Designing a minibinder against nicotinate-nucleotide adenylyltransferase

Covering aromatic side chains without stranding the polar groups around them was the chemical problem at this site. The target, nicotinate-nucleotide adenylyltransferase from Ulvibacterium marinum, presented a mix of helices, loops and an exposed strand edge, with charged residues scattered among its hydrophobic patches. Every structure and every effect on binding described here was predicted by computation, not measured.

Target sequence: MVSFGFAQNSNADLDFYKYRELDISGSNHKYLYEVQDVVTPRRVKYLENGVTNWNVLASKEFVGRKDETFKVTFKLKDGNIYALYGSNGSIVSAIERFSNFAMPKSVGNDIIKQYPDWNIVKNRYSILYHHGDGTKRRFKVLIQKGDRKKWLKIDSSGKIA

Starting binder, 79 residues: DDFFPEEKLEVSQDFAGLRFELDIYPTDDGVIIAIKVYKNGKLVAALMMPIKFSEDDFDFLFKKTPKLMFELARKYFRQ

In the starting model, the binder's first strand paired with the target's backbone at Thr73 and Lys75, its fourth strand ran along the target's N-terminus, and its helix lay across the target's Trp54. Each variant was compared with the template, meaning the best design up to that point. Mutated positions always belong to the binder.

1. Asp57 to Glu with Glu71 to Thr reduced predicted binding. Neither helix position touched the target consistently, before or after. Elsewhere, the binder's fourth strand lost contacts with the target's Phe4 and Gly5, including a backbone hydrogen bond. The local contacts did not explain that loss, and the template was kept.

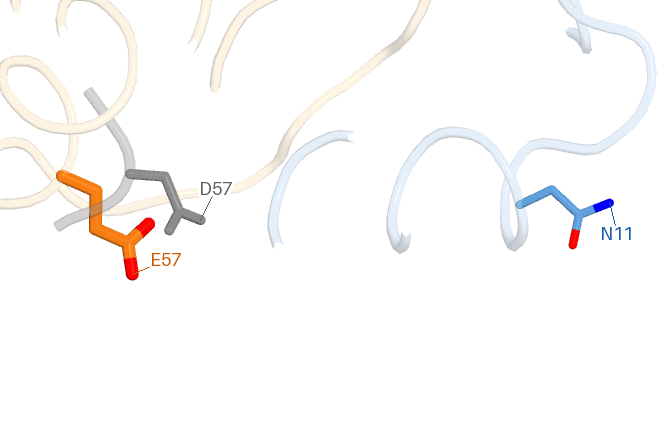
Asp57 to Glu near the target's Asn11, with the old side chain gray, the new one orange and target residues blue, as in every close-up. Each close-up shows one of several predicted models, with close polar atoms joined by dashes; some don't hold up in repeat predictions, and the text doesn't count them.

2. Leu9 to Asp sharply reduced predicted binding. In the first strand, the leucine had rested against the target's Leu47 and Leu76; with aspartate, no reliable bound arrangement emerged. A carboxylate between two leucines would give up water without gaining a polar partner, a likely reason for the result.

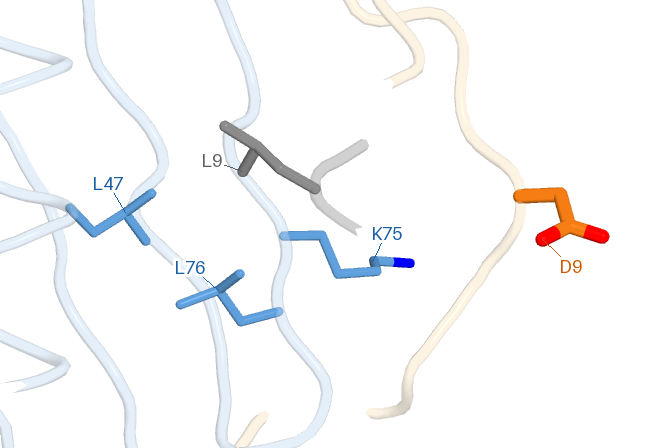
Leu9 to Asp, overlaid on the template's pose, with the target's Leu47, Lys75 and Leu76.

3. The variant carrying Ala45 to Tyr and Met49 to Thr was predicted to bind more weakly. Both lay in the fourth strand. Position 45 went from grazing the target's Ser3 to grazing its Gln8, and position 49 traded the target's Ala7 for Leu14. The binder shifted, gaining a salt bridge from its Asp57 to the target's Arg20 but losing contacts with target residues Val2, Ser3 and Phe4. The new helix contacts apparently did not compensate for the disturbed strand.

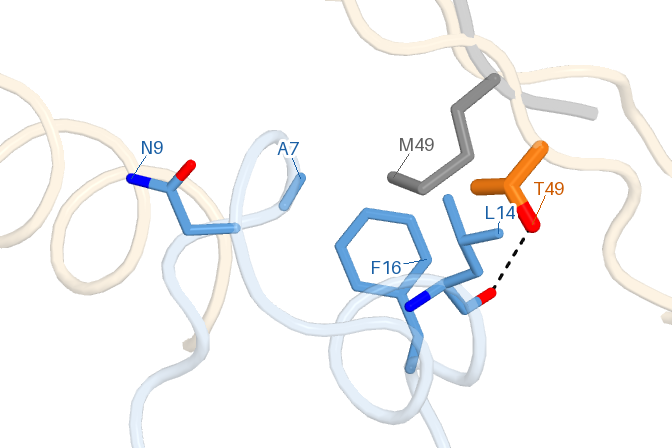
Met49 to Thr with the target's Ala7, Asn9, Leu14 and Phe16.

4. With Phe62 to Val, predicted binding was reduced. Valine at this helix position still touched the target's Gly50, Asn53 and Trp54, as the ring had. However, the pose moved, the binder's Leu9 left the target's Leu47, and the fourth strand lost contacts with the target's Gly5. A small, branched side chain probably filled this space less well, and valine is also a poorer helix former.

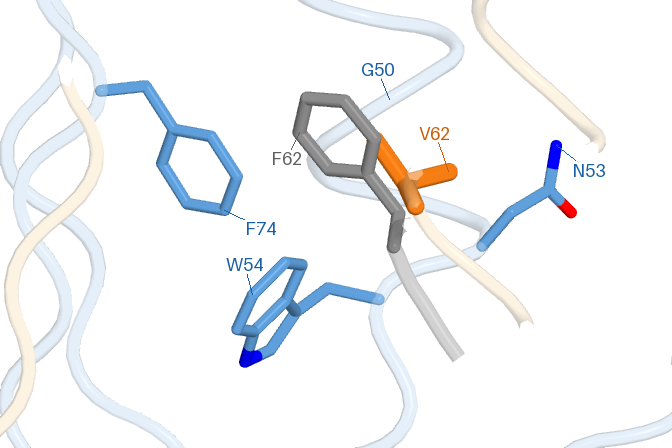
Phe62 to Val with the target's Gly50, Asn53, Trp54 and Phe74.

5. Lys8 to Glu plus Ala46 to Ser also gave weaker predicted binding. Loop position 8 only brushed the target in either form. Ala46, in the fourth strand, had hydrogen bonded through its backbone to the target's Ser3 and Gly5 and touched its Phe4, whereas serine merely skimmed the target's Phe6 and Ser10 in a shifted pose. Lost strand pairing was a plausible cause, though the two mutations were not separated.

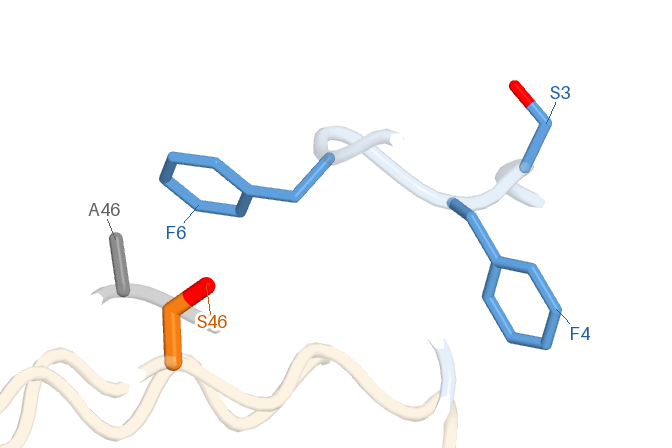
Ala46 to Ser with the target's Ser3, Phe4 and Phe6.

6. Leu43 to Phe left predicted binding essentially unchanged, and the template stayed. The leucine, in the fourth strand, had touched the target's Val2, while the ring found no lasting partner. The binder's Ala46 also lost contacts with the target's Ser3 and Phe4, and its Leu22 left the target's Trp54. This suggested that the target's extreme N-terminus contributed little, and that its loss alone could not explain earlier results.

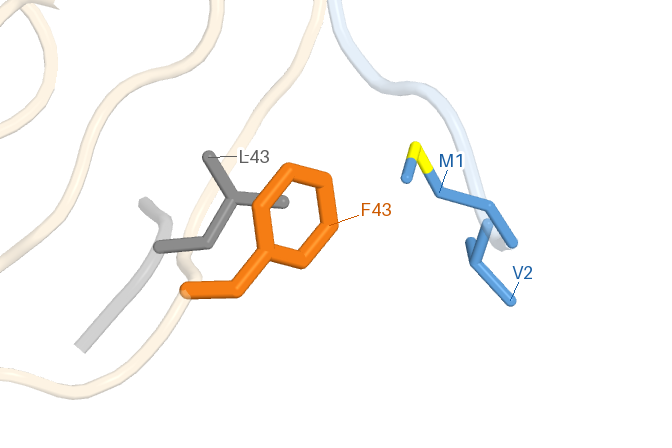
Leu43 to Phe with the target's Met1 and Val2.

7. When Glu10 to Asp was combined with Phe62 to Asn, predicted binding fell steeply. No dependable pose remained to inspect. Glu10 had paired through its backbone with the target's Lys75, and aspartate is less suited to strands. Asparagine removed the ring that had lain against the target's Trp54. Either could have hurt, although the valine result already pointed to a need for bulk at position 62.

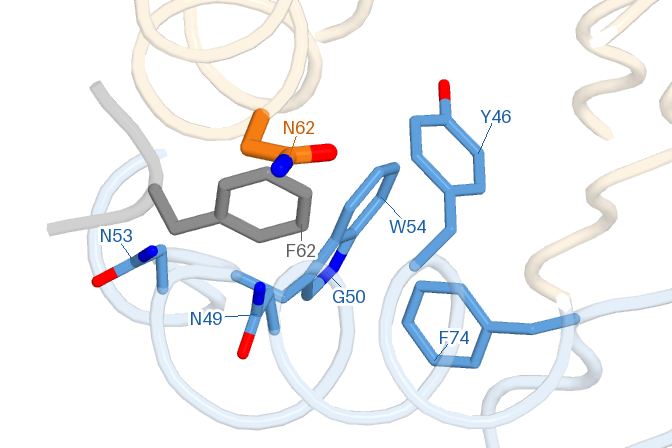
Phe62 to Asn with the target's Tyr46, Asn49, Gly50, Asn53, Trp54 and Phe74.

8. Leu9 to Pro together with Glu71 to Lys was predicted to bind far more weakly. Again the complex could not be modelled with confidence. Glu71 had made no stable contact, so suspicion fell on position 9. Like aspartate, proline would poorly replace leucine against the target's Leu47 and Leu76, and it could also distort the strand beside its paired backbone.

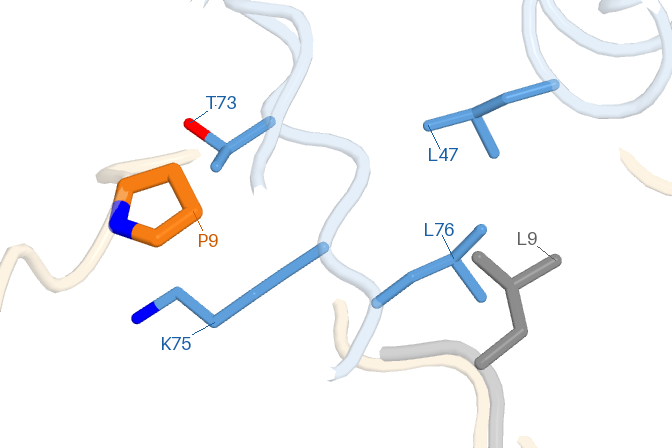
Leu9 to Pro, overlaid on the template's pose, with the target's Leu47, Thr73, Lys75 and Leu76.

9. Phe53 to Tyr and Phe70 to Tyr made no appreciable difference to predicted binding. Loop position 53 stayed clear of the target. In the helix, the ring at 70 moved from the target's Ala58 to its Phe62, while the binder's Lys67 took up contact with that alanine. The added hydroxyls seemed tolerated but formed no hydrogen bonds to the target, and neither was retained.

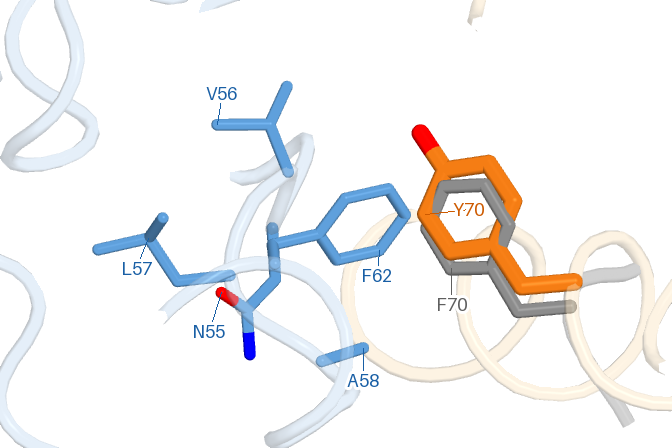
Phe70 to Tyr with the target's Asn55, Val56, Leu57, Ala58 and Phe62.

10. Glu7 to Asp with Lys64 to Arg improved predicted binding, and both entered the template. The shorter acid at loop position 7 kept the salt bridge to the target's Arg43 and no longer sat close to its like-charged Asp78, though it lost the target's Leu76 and a hydrogen bond to the Lys77 backbone. In the helix, lysine had touched only the target's Tyr19; arginine reached Phe16 too, perhaps because its flat guanidinium group suits aromatic faces. The binder's Phe62 and Lys63 also gained hydrogen bonds to the target's Asn55. Either mutation could have been responsible.

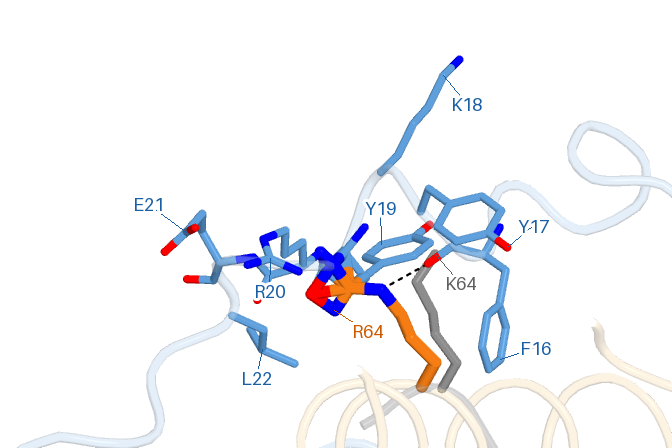
Lys64 to Arg with the target's Phe16 through Leu22.

11. The Lys67 to Asn variant was predicted to bind more tightly and became the template. Lysine at this helix position had touched the target's Tyr19 and formed a salt bridge with its Glu61. Asparagine kept the tyrosine contact and hydrogen bonded to the target's Asn55, which the binder's Lys63 released. The binder's Met48 and Ile51 also settled against the target's Phe4 and Phe16, respectively. A short, neutral amide apparently fitted better here than a flexible charge, even at the cost of an ion pair.

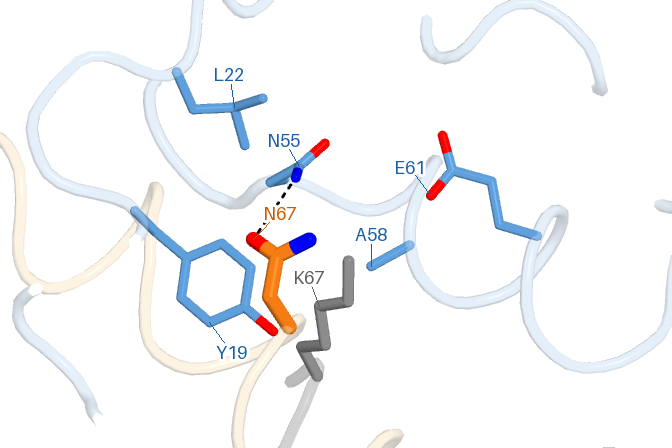
Lys67 to Asn with the target's Tyr19, Leu22, Asn55, Ala58 and Glu61.

12. Asp7 to Glu, accompanied by Asp59 to Asn, greatly reduced predicted binding. The restored glutamate still paired with the target's Arg43 but exchanged Lys77 for Leu76. Helix position 59 lost a glancing contact with the target's Asn53. The pose shifted, pulling the binder's Gln13 and Phe15 off the target's Ser59. Since the starting design had accommodated Glu7, these small local changes did not readily explain so large a drop.

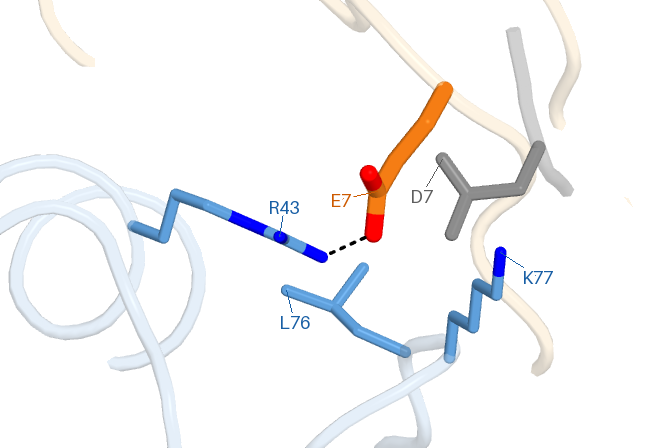
Asp7 to Glu with the target's Arg43, Leu76 and Lys77.

13. Predicted binding was reduced by Gln13 to Asn with Lys75 to Met. The shorter amide in the first strand still touched the target's Val72 but lost the hydrogen bond to its Ser59. Methionine in the helix kept contact with the target's Leu14, but could not reproduce lysine's salt bridge to Asp13 or hydrogen bond to the Ser10 backbone. Both mutations thus preserved packing while removing polar interactions, and either loss may have mattered.

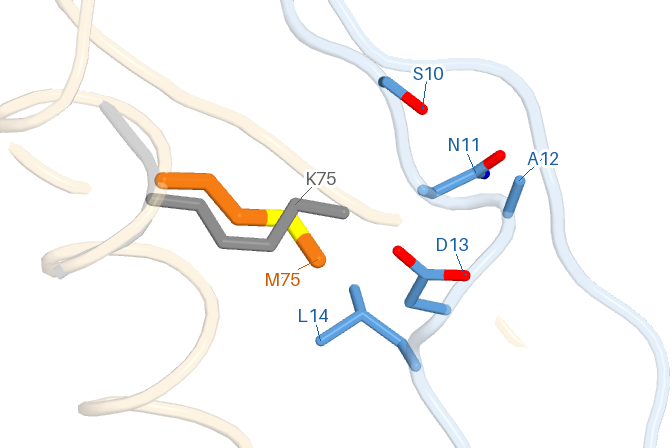
Lys75 to Met with the target's Ser10, Asn11, Ala12, Asp13 and Leu14.

14. Ser12 to Phe with Leu72 to Asp produced much weaker predicted binding. The new ring in the first strand leaned on the target's Thr73, and the backbone pairing there survived. In the helix, aspartate lost the contact that leucine had made with the target's Leu14. The binder shifted, and its Phe15 left the target's Ser59 and Val63. Putting a charge at a hydrophobic position seemed the likelier cause, but it was not tested alone.

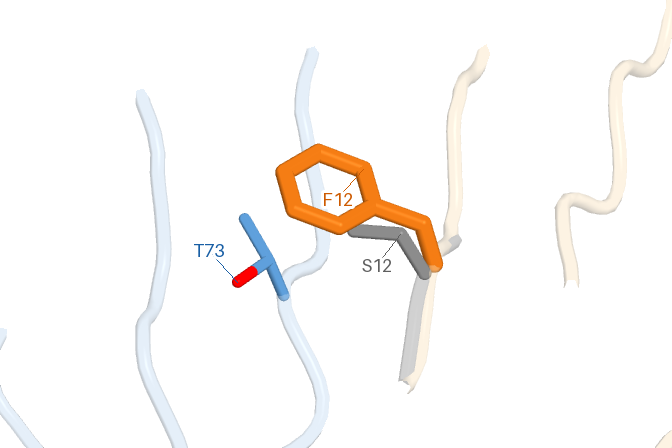
Ser12 to Phe with the target's Thr73.

15. Ala73 to Ser was enough to reduce predicted binding severely. The alanine's methyl group had rested on the target's Phe62, and serine made no persistent contact. The binder's Leu18 lost that same ring, while its Gln13 switched from the target's Ser59 to Trp54. A hydroxyl was probably costly in this snug, nonpolar spot, and serine may also have destabilized the helix.

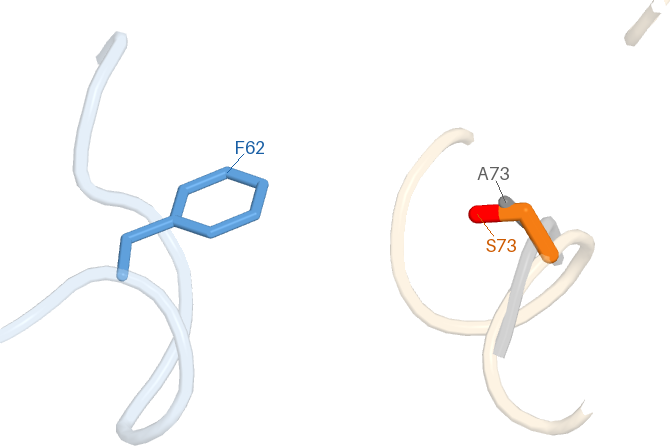
Ala73 to Ser with the target's Phe62.

16. With Phe15 to Leu and Ala16 to Arg, predicted binding improved, and the pair was carried forward. Leucine in the first strand retained contact with the target's Ser59, Phe62, Val63 and Phe70, giving up only Glu68. In the adjoining loop, alanine had scarcely reached the target's Phe62 and Val63; arginine lay against both and hydrogen bonded to their backbones, despite the target's nearby Arg65. The binder's Phe20 also gained the target's Phe62. Arginine may have capped the end of that target helix, though leucine's share could not be separated.

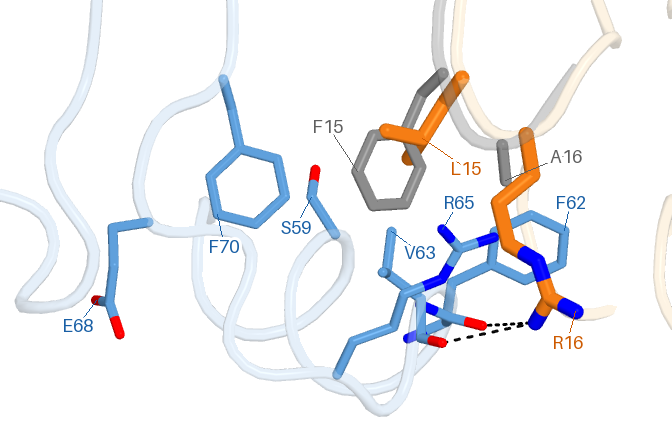
Phe15 to Leu and Ala16 to Arg with the target's Ser59, Phe62, Val63, Arg65, Glu68 and Phe70.

17. The variant with Asp1 to Phe and Arg64 to His was predicted to bind much more weakly. The terminal residue stayed off the target in both forms. Arg64 had spanned the target's Phe16, Tyr19 and Arg20, and histidine held none of them. In the shifted pose, the binder's Ile51 and Leu61 also lost the target's Phe16, and renewed pairing with the target's N-terminus did not compensate. Histidine probably lacked the reach that both lysine and arginine had offered.

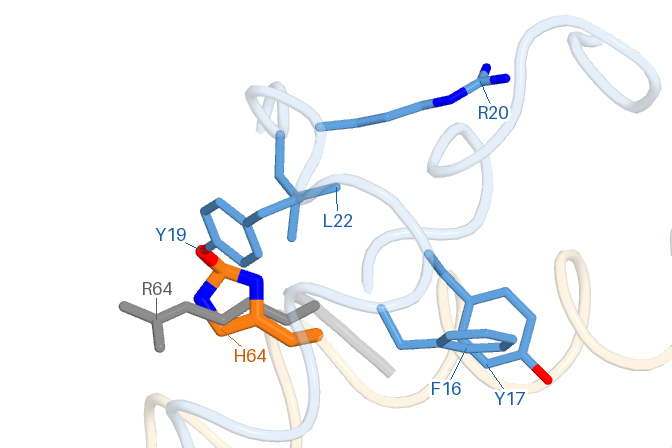
Arg64 to His with the target's Phe16, Tyr17, Tyr19, Arg20 and Leu22.

The best design overall was variant 16, which carried Glu7 to Asp, Phe15 to Leu, Ala16 to Arg, Lys64 to Arg and Lys67 to Asn. It was predicted to bind far more tightly than the starting design, with a confidently modelled interface.

Final binder: DDFFPEDKLEVSQDLRGLRFELDIYPTDDGVIIAIKVYKNGKLVAALMMPIKFSEDDFDFLFKRTPNLMFELARKYFRQ

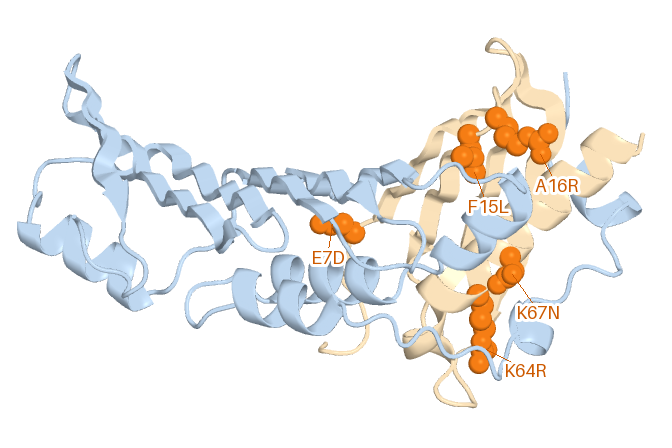
The final complex, with the target pale blue, the binder pale orange and side chains that differ from the start shown as orange spheres.

For this target, the predictions favored a first strand paired with the target's Thr73 and Lys75, supported by well-fitted nonpolar side chains. Single mutations gave the clearest evidence: leucine at binder position 9 beside the target's Leu76, a large ring at 62 against its Trp54, alanine at 73 against its Phe62, and asparagine at 67 to hydrogen bond with its Asn55.

Paired mutations more tentatively favored aspartate at binder position 7 near the target's Arg43 and Lys77, leucine at 15 and arginine at 16 around its Phe62 and Val63, and arginine at 64 across its Phe16 and Tyr19. They also supported keeping the binder's Gln13, Leu72 and Lys75. The changes to avoid were charge or proline at 9, shrinking 62, a hydroxyl at 73 and, probably, a shorter side chain at 64. Extra bulk at 43 and tyrosines at 53 and 70 brought no predicted gain.